# Substitutions in an antibody Fv against signal recognition particle 19 kDa protein

The target was signal recognition particle 19 kDa protein from Candidatus Bathyarchaeota archaeon.

Target sequence: MNQSKFLKPVHMRKIIVWPAYLNLKNSRSMGRRVPRHLAIENPSIEEIFKAAIDLNLSPEIVNKAYPKNWLEVRKAIVMNKKESKLKTLKEICLKIKQYRTLKHKPSRSNTPA

Starting Fv, numbered sequentially along each chain: VH: EVQLVESGGGLIQPGGSLRLSCAASGLTVSDNDMHWVRQAPGKGLEWVSVLYSDGSTDYADSVKGRFTISRNNSKNTLYLQMNSLRAEDTAIYYCARERQMALASWGQGTLVTVSS VL: DIQMTQSPSSVSASVGDRVTITCRASQGIYHFLAWYQQKPGKAPQLLIYAADNRASGVPPRFSGSGSGTDFTLTITSLQPEDFASYYCQQNYPYSPPTFGGGTKVEIK

Modelled complex:
């Protein structure tokens, strides 16, 4: 959708990011919004939030207060966008890939022998 | 420039009721997740309640059924209605605004004393 | 609910000392942990959010670390204005927020 000619400053614009947008297990028709080679297998709200924090996108989680239905509650993250929604989603994916790669790195050895 | 100013505290007998107010400036209460946090004299911080921007609420077990969080958007004010007050509810009550899953802005607090 | 165990409950220290405060969550909370400073007679102020991010205006001598269940706040060179109480708080999205019991940092 086109923005109006009285557009507010870019940093005031927020986007909503759903985990389905980034999920490798989803087809485009099921909601994936990034190319497969960047997509994440079962991305979590926790990973997306931390990625947005580290990218300085001021993220906020919505719908977190539904404890009886917490497994079924749709949670999403509202954040600032970079140049575009798609670029923001790609950067989130790259950040999550970094986290997952570092998680699998060999730890330093503390064995005494 | 964000300011949160609590009021409505005072001395009340057990079983009584009080309504606390938190007047906000520099933010819009309905656009934010707003919290009440209390601190008994000489003790630590205890979370009390949240009113999410979508209008949903949650409460600590110790106050469930007795306290009600609400807001008036035209006055940009958060409220805590406290009923069936007990001695253990004696505390300074703070309102706070959540940003990025942390309580980023706090008021200076209002004292509630519940004693006979 | 998620229980936060904070230690120590108090510490006596001198200006220039390094102070380390720990919090342990009763279950994994990823990075959803904040640290607050409270000076006597004042409201708390946010120091650290998302486990390791300093809030605006917080001096670099304060640092947070940890993820999952074990978290640390470190003050690397204690200053006179740092004598205060410190609290951790989890805000894991699927559980109500809870605070640690607090740590009072006192002048030796």
């Amino acid at each position: 959708m086109n923005q109006s000619k009285f557009l507010k400053p870019v940093h005031m614009r927020k986007i909503i990011v759903w985990p389905a947008y980034l999920n490798l297990k989803n087809s485009r028709s099921m909601g994936r919004r990034v190319p497969r080679h960047l997509a994440i297998e079962n991305p979590s709200i926790e990973e997306i939030f931390k990625a947005a924090i580290d990218l300085n996108l001021s993220p906020e989680i919505v719908n977190k207060a539904y404890p009886k239905n917490w497994l079924e509650v749709r949670k999403a993250i509202v954040m600032n966008k970079k140049e575009s929604k798609l670029k923001t989603l790609k950067e989130i994916c790259l950040k999550i890939k970094q986290y997952r790669t570092l998680k699998h790195k060999p730890s330093r050895s503390n064995t005494p022998a | 420039e964000v300011q949160l100013v609590e009021s409505g505290g005072g001395l009340i007998q057990p079983g009584g009721s009080l309504r606390l107010s938190c007047a906000a400036s520099g933010l819009t209460v309905s656009d934010n997740d707003m919290h009440w946090v209390r601190q008994a004299p000489g003790k630590g911080l205890e979370w009390v309640s949240v009113l999410y921007s979508d209008g949903s609420t949650d409460y600590a077990d110790s106050v469930k059924g007795r306290f009600t969080i609400s807001r008036n958007n035209s006055k940009n004010t958060l409220y805590l209605q406290m009923n069936s007050l007990r001695a253990e509810d004696t505390a300074i009550y703070y309102c706070a605004r959540e940003r990025q899953m942390a309580l980023a802005s706090w008021g200076q607090g209002t004292l509630v004393t519940v004693s006979s | 609910d998620i229980q936060m165990t904070q230690s120590p409950s108090s510490v006596s220290a001198s200006v220039g000392d390094r102070v380390t405060i720990t919090c342990r969550a009763s279950q994994g909370i990823y990075h959803f942990l904040a640290w607050y400073q409270q000076k006597p007679g004042k409201a708390p102020q946010l120091l650290i959010y998302a486990a390791d991010n300093r809030a605006s205006g917080v001096p670099p001598r304060f640092s947070g670390s940890g993820s999952g269940t074990d978290f640390t706040l470190t003050i690397t060179s204690l200053q006179p204005e740092d004598f205060a109480s410190y609290y951790c708080q989890q805000n894991y999205p699927y559980s109500p927020p809870t605070f640690g019991g607090g740590t009072k940092v006192e002048i030796k």

All structures and changes in binding were computed, not measured.

## Light-chain F32H and P93Y

When light-chain F32H and P93Y were introduced, predicted binding was greatly weakened. F32 had rested against target E46, F49 and I61, and P93 against target I61 and K75, but the candidate could not be placed reliably. Polar histidine may have suited this partly greasy patch poorly, or losing proline may have loosened the loop. The starting design remained the incumbent.

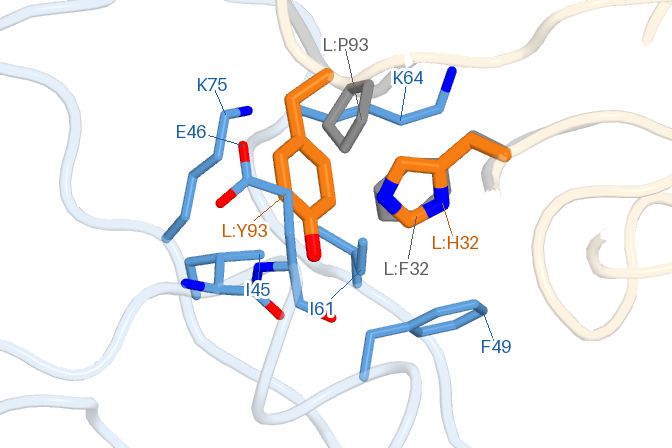
Light-chain F32H and P93Y overlaid on the earlier pose near target F49, I61 and K75, with old side chains gray, new ones orange and target residues blue. Throughout, dashed lines are the polar contacts of just the one model drawn; the description keeps to bonds found in a majority of the models.

## Light-chain Y30A and P93S

The modelled interface after light-chain Y30A and P93S was far less stable, and the pair was dropped. Alanine removed the ring that had leaned on target E46, while serine replaced a rigid proline beside target I61 and K75. No dependable pose emerged to show which loss mattered.

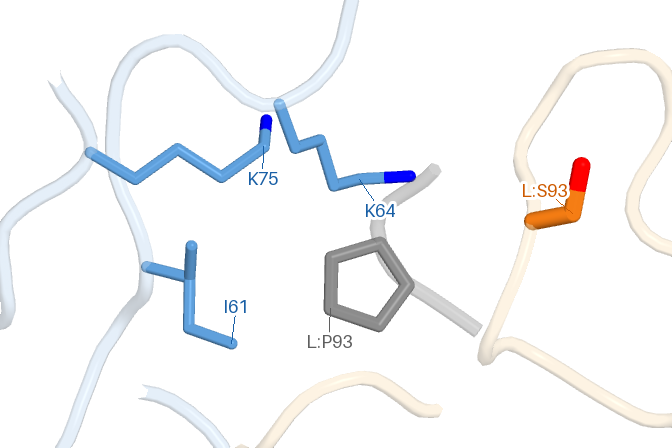
Light-chain P93S overlaid near target I61, K64 and K75.

## Heavy-chain D54E and E98D

Introduced together, heavy-chain D54E and E98D severely compromised predicted affinity and were discarded. D54 had only grazed target N63, as E98 had target K64. Both substitutions preserved charge, and these faint contacts did not explain so large a loss.

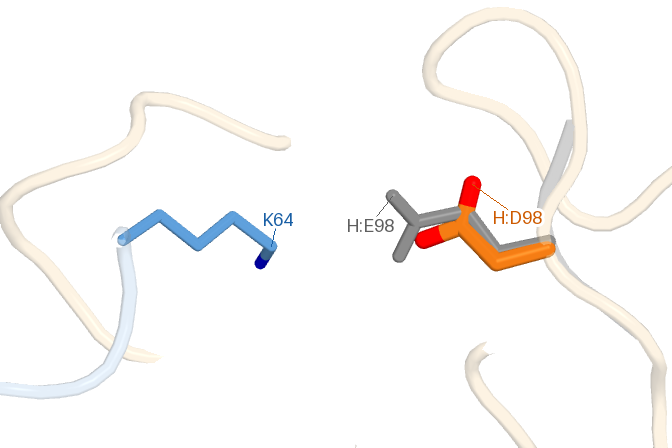
Heavy-chain E98D overlaid beside target K64.

## Light-chain Y30L and Y92L

Given light-chain Y30L and Y92L, the Fv was expected to bind far worse, so the incumbent stood. Both tyrosines had lain against target E46, and light-chain Y92 had also hydrogen-bonded to it. Leucine cannot offer that bond, which may have left the carboxylate without a suitable partner.

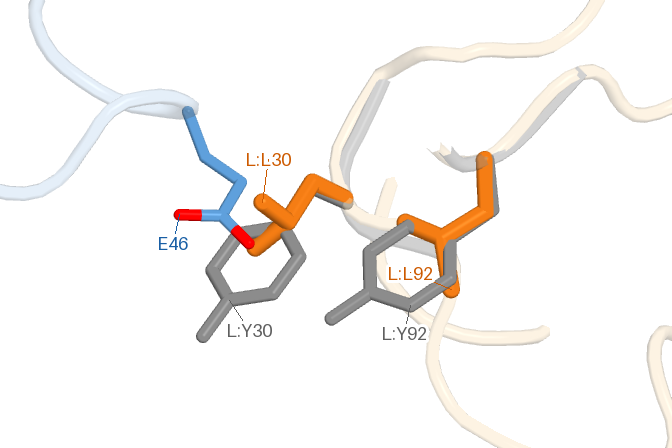
Light-chain Y30L and Y92L overlaid around target E46.

## Heavy-chain Y52G and light-chain Y30V

Heavy-chain Y52G and light-chain Y30V were evaluated together, and the predicted effect was neutral. Y52 had covered target K64 and A65, whereas glycine merely brushed K64, and heavy-chain M101 lost touch with that lysine. The valine kept its predecessor's contact with target E46. Neither ring appeared essential, but without a gain the incumbent stayed.

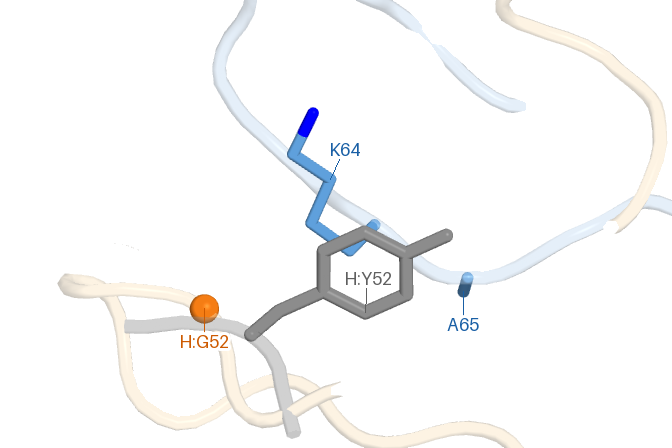
Heavy-chain Y52G beside target K64 and A65.

## Light-chain A50W and Y92R

When light-chain A50W and Y92R were introduced, predicted binding fell sharply, and neither was kept. A50 had sat against target I53, where tryptophan may have been too bulky. Arginine could in principle have replaced the tyrosine's hydrogen bond to target E46 with a salt bridge, but no reliable pose supported that.

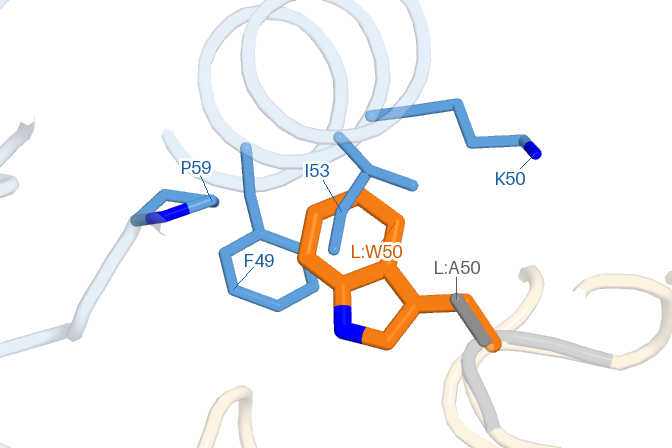
Light-chain A50W overlaid near target F49, K50 and I53.

## Heavy-chain R99I and light-chain Y30F

The interface after heavy-chain R99I and light-chain Y30F was predicted to be much less stable than the incumbent's. R99 had formed a salt bridge with target E60, despite lying near the positive target K14. Light-chain position 30, beside target E46, had already accepted valine, so the missing bridge seemed the likelier cause. The candidate was set aside.

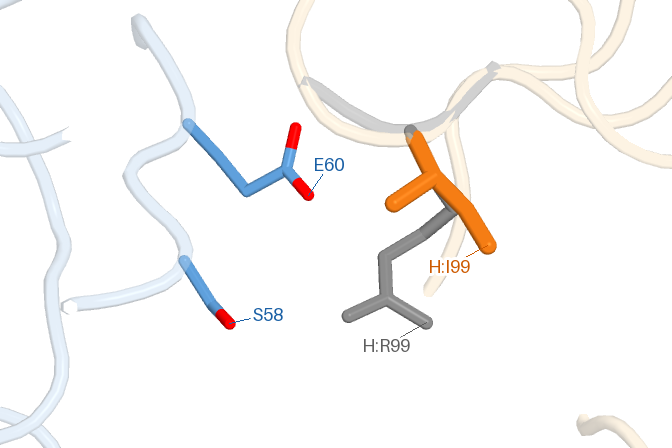
Heavy-chain R99I overlaid near target S58 and E60.

## Heavy-chain Y52D and Q100R

Introduced into the heavy chain, Y52D and Q100R gave a far lower computed affinity and were rejected. Q100 had nestled against target I53, S58 and P59, with a backbone hydrogen bond to target E60. A longer, charged arginine may not have fitted there, though replacing the ring beside target K64 and A65 with aspartate could also have contributed.

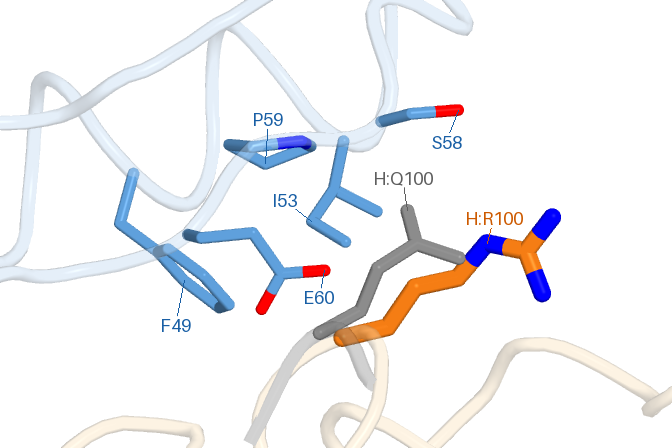
Heavy-chain Q100R overlaid near target I53, S58, P59 and E60.

## Heavy-chain Q100F and light-chain F32M

With heavy-chain Q100F and light-chain F32M, the Fv was predicted to bind much worse, and the incumbent held. The pair put a rigid ring where glutamine had met target I53, S58 and P59, and removed one from beside target F49 and I61. Both new residues were hydrophobic, suggesting that greasiness alone could not replace shape.

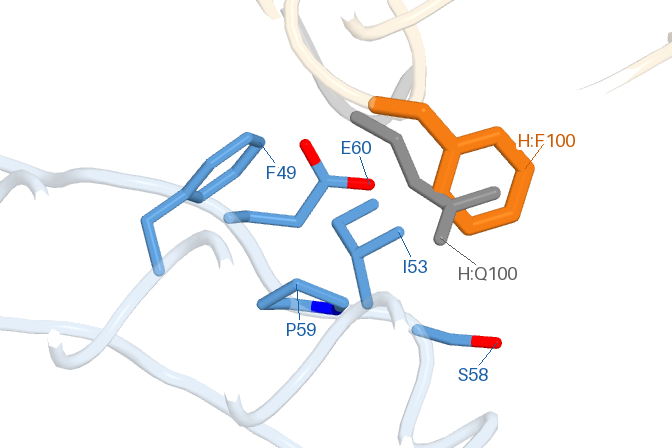
Heavy-chain Q100F overlaid near target I53, S58 and P59.

## Heavy-chain S56A and light-chain Y92F

For heavy-chain S56A with light-chain Y92F, the binding prediction was strongly unfavorable, and the pair was dropped. Each substitution removed just a hydroxyl. S56 had scarcely reached target A65, while Y92 had hydrogen-bonded to target E46. That bond was the more plausible loss, although the candidate did not isolate it.

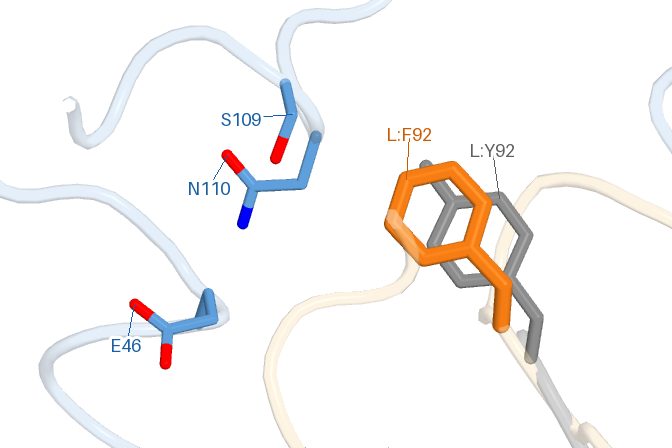
Light-chain Y92F with target E46, S109 and N110.

## Light-chain Y30E and Y94K

When light-chain Y30E and Y94K were introduced, modelled binding weakened drastically, leaving the incumbent in place. Y30 had touched target E46, and Y94 had lain against target W70 and K75. Each substitution brought a charge toward a like charge, so repulsion may explain why no convincing complex formed.

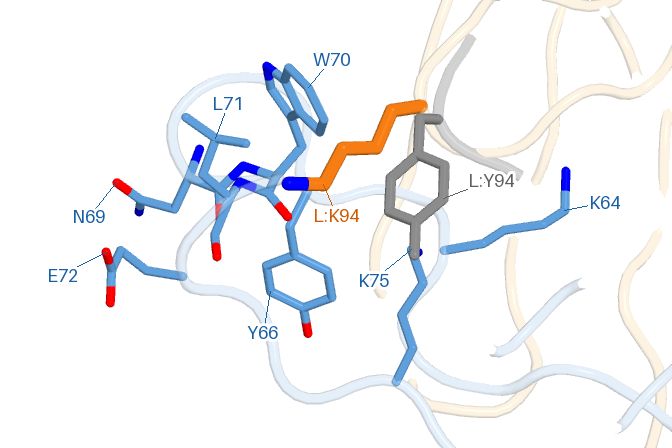
Light-chain Y94K overlaid near target K64, W70 and K75.

## Heavy-chain Y52V and light-chain F32H

The computed interface after heavy-chain Y52V and light-chain F32H was far less stable, and both were discarded. Y52's packing against target K64 and A65 had seemed dispensable in the glycine candidate. Suspicion therefore fell on histidine, which again put a polar ring beside target F49 and I61.

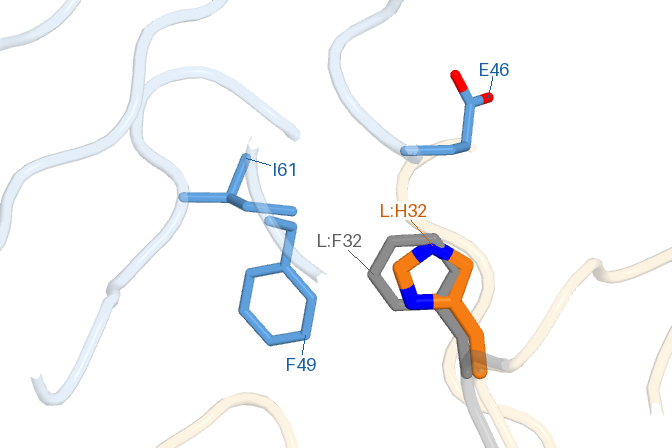
Light-chain F32H overlaid near target E46, F49 and I61.

## Light-chain N91G and P93H

Introduced into the light chain, N91G and P93H greatly reduced predicted affinity and were not retained. N91 had made no consistent target contact, while P93 had met target I61 and K75. Adding glycine and removing proline may have left CDR-L3 too flexible to hold its shape.

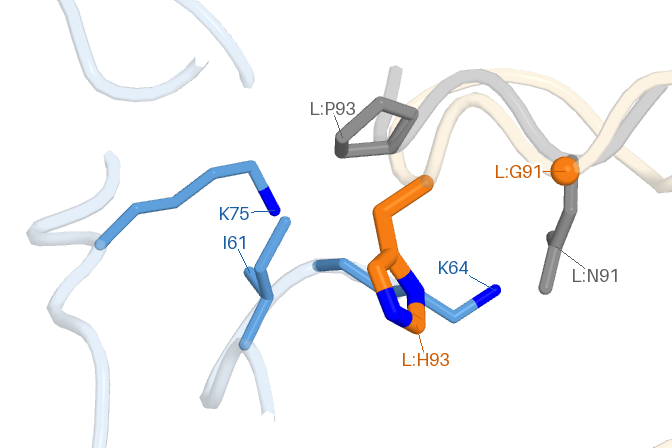
Light-chain N91G and P93H overlaid near target I61, K64 and K75.

## Light-chain Y30S and Y94S

Given light-chain Y30S and Y94S, the Fv was expected to bind better, and this candidate became the incumbent. S30 still touched target E46. Where Y94 had rested on target W70 and K75, S94 hydrogen-bonded to target K75 and the backbone of target K64 and Y66, and also contacted target K68. A small hydroxyl side chain can approach backbone groups that a large ring cannot. Those bonds plausibly helped, although neither serine was tested alone.

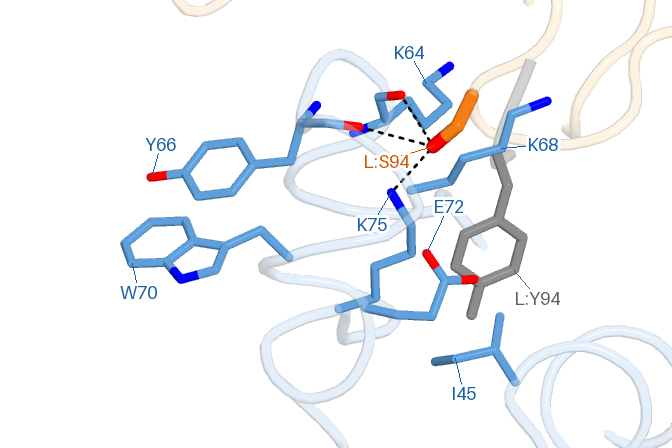
Light-chain Y94S among target K64, Y66, K68, W70 and K75.

## Heavy-chain S56G and light-chain D52P

Heavy-chain S56G and light-chain D52P were evaluated on the new incumbent, and the prediction was strongly unfavorable. S56 had only skimmed target A65, but D52 had formed a salt bridge with target K50, while sitting near the like-charged target D54. Proline removed the bridging charge and may have distorted CDR-L2. Neither substitution was kept.

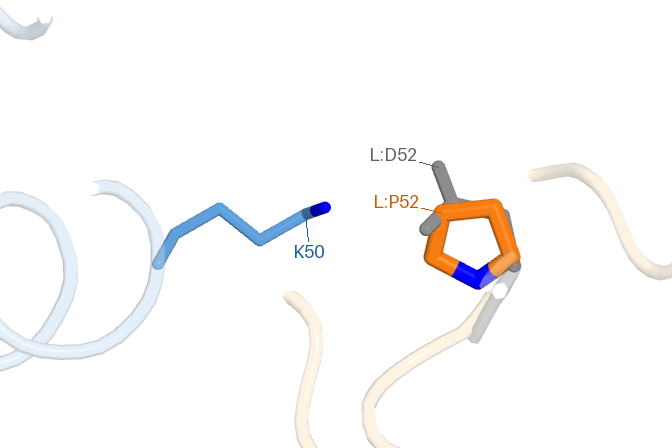
Light-chain D52P overlaid beside target K50.

## Light-chain S30Y and H31E

When light-chain S30Y and H31E were introduced, predicted binding dropped steeply, and the incumbent stood. The first restored the original tyrosine beside target E46, and the second replaced a histidine resting on target K50. Glutamate might have been expected to suit that lysine, so the contacts offered no clear explanation.

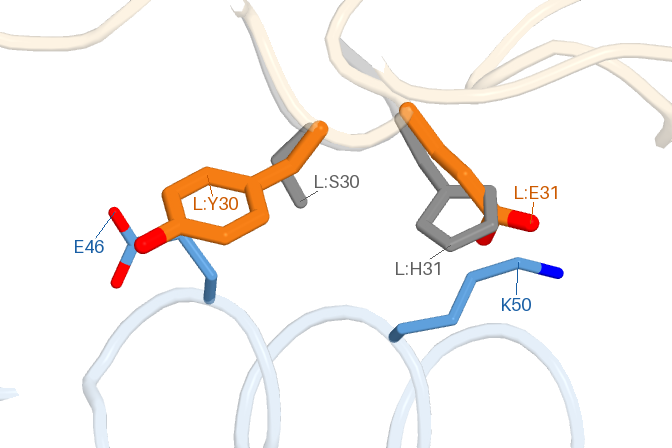
Light-chain S30Y and H31E overlaid near target E46 and K50.

## Heavy-chain E98Q and light-chain S94F

The modelled interface after heavy-chain E98Q and light-chain S94F was more stable, and both were carried forward. In the incumbent, E98 had formed a salt bridge with target K64, whereas Q98 made no lasting contact. F94 gave up the serine's hydrogen bonds and lay against target K75.

The pose also shifted. Heavy-chain D33 lost its salt bridge to target K64, and heavy-chain Y52 left target K64 and A65. Meanwhile, light-chain P93 gained packing and a backbone hydrogen bond with target K75. A better fit around that lysine may have outweighed the losses, but neither substitution could be credited alone.

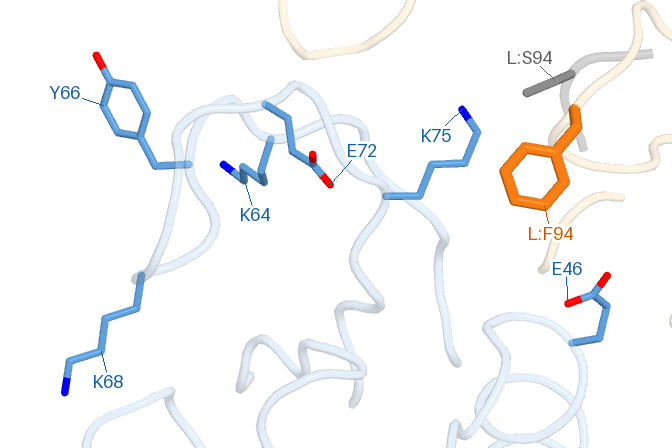
Light-chain S94F with target K64, Y66, K68 and K75.

## Heavy-chain M101Y and light-chain F32L

Introduced into this incumbent, heavy-chain M101Y and light-chain F32L severely compromised predicted affinity and were dropped. Both original residues had pressed against target F49 and I61, with light-chain F32 also reaching target E46. Tyrosine may have crowded the flexible methionine's space, or leucine may have underfilled the ring's.

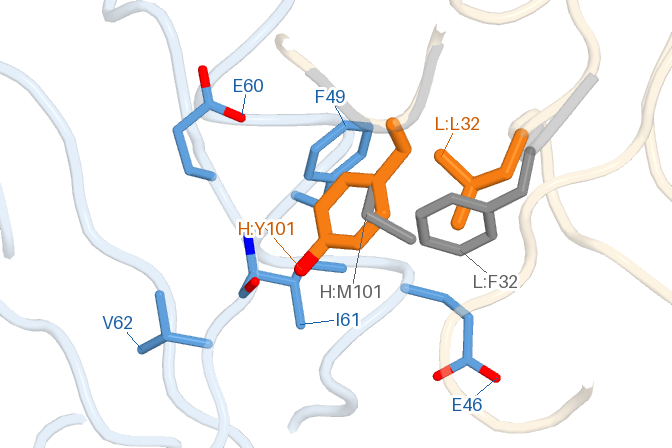
Heavy-chain M101Y and light-chain F32L overlaid near target E46, F49 and I61.

## What this target wanted from a binder

The best design carried heavy-chain E98Q with light-chain Y30S and Y94F. It was predicted to bind far better than the start, through a confidently modelled interface.

Final Fv: VH: EVQLVESGGGLIQPGGSLRLSCAASGLTVSDNDMHWVRQAPGKGLEWVSVLYSDGSTDYADSVKGRFTISRNNSKNTLYLQMNSLRAEDTAIYYCARQRQMALASWGQGTLVTVSS VL: DIQMTQSPSSVSASVGDRVTITCRASQGISHFLAWYQQKPGKAPQLLIYAADNRASGVPPRFSGSGSGTDFTLTITSLQPEDFASYYCQQNYPFSPPTFGGGTKVEIK

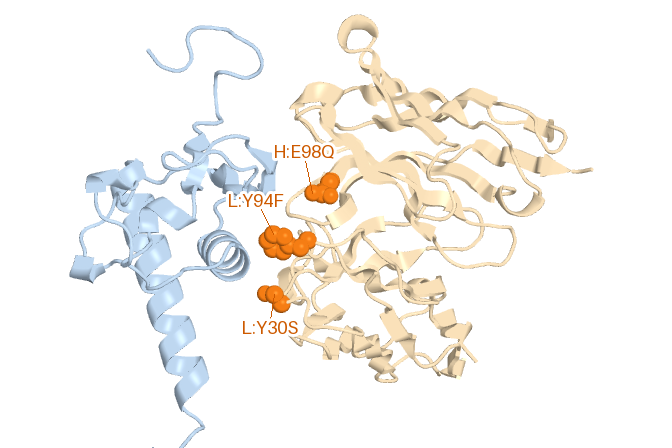
The final complex, with the target pale blue, the Fv pale orange and the substituted side chains as orange spheres.

Because substitutions came in pairs, preferences at single positions remained inferences. The predictions favored close hydrophobic cover of target F49, I53 and I61, supplied by flexible heavy-chain M101 and, on the light chain, aromatic F32 and Y49, small A50 and rigid P93. Around that patch they favored matched polar partners: light-chain Y92's hydroxyl for target E46, light-chain H31 beside target K50, heavy-chain R99's positive charge for target E60, and neutral heavy-chain Q100 beside target S58 and P59.

There was more freedom at the edges. Light-chain position 30 accepted serine or valine, light-chain position 94 could engage target K75 through a hydroxyl or a ring, and contacts with target K64 appeared expendable. The predictions disfavored candidates that reshaped the central hydrophobic contacts, replaced light-chain P93, removed the polar partners of target E46 or E60, or introduced like charges beside target E46 and K75.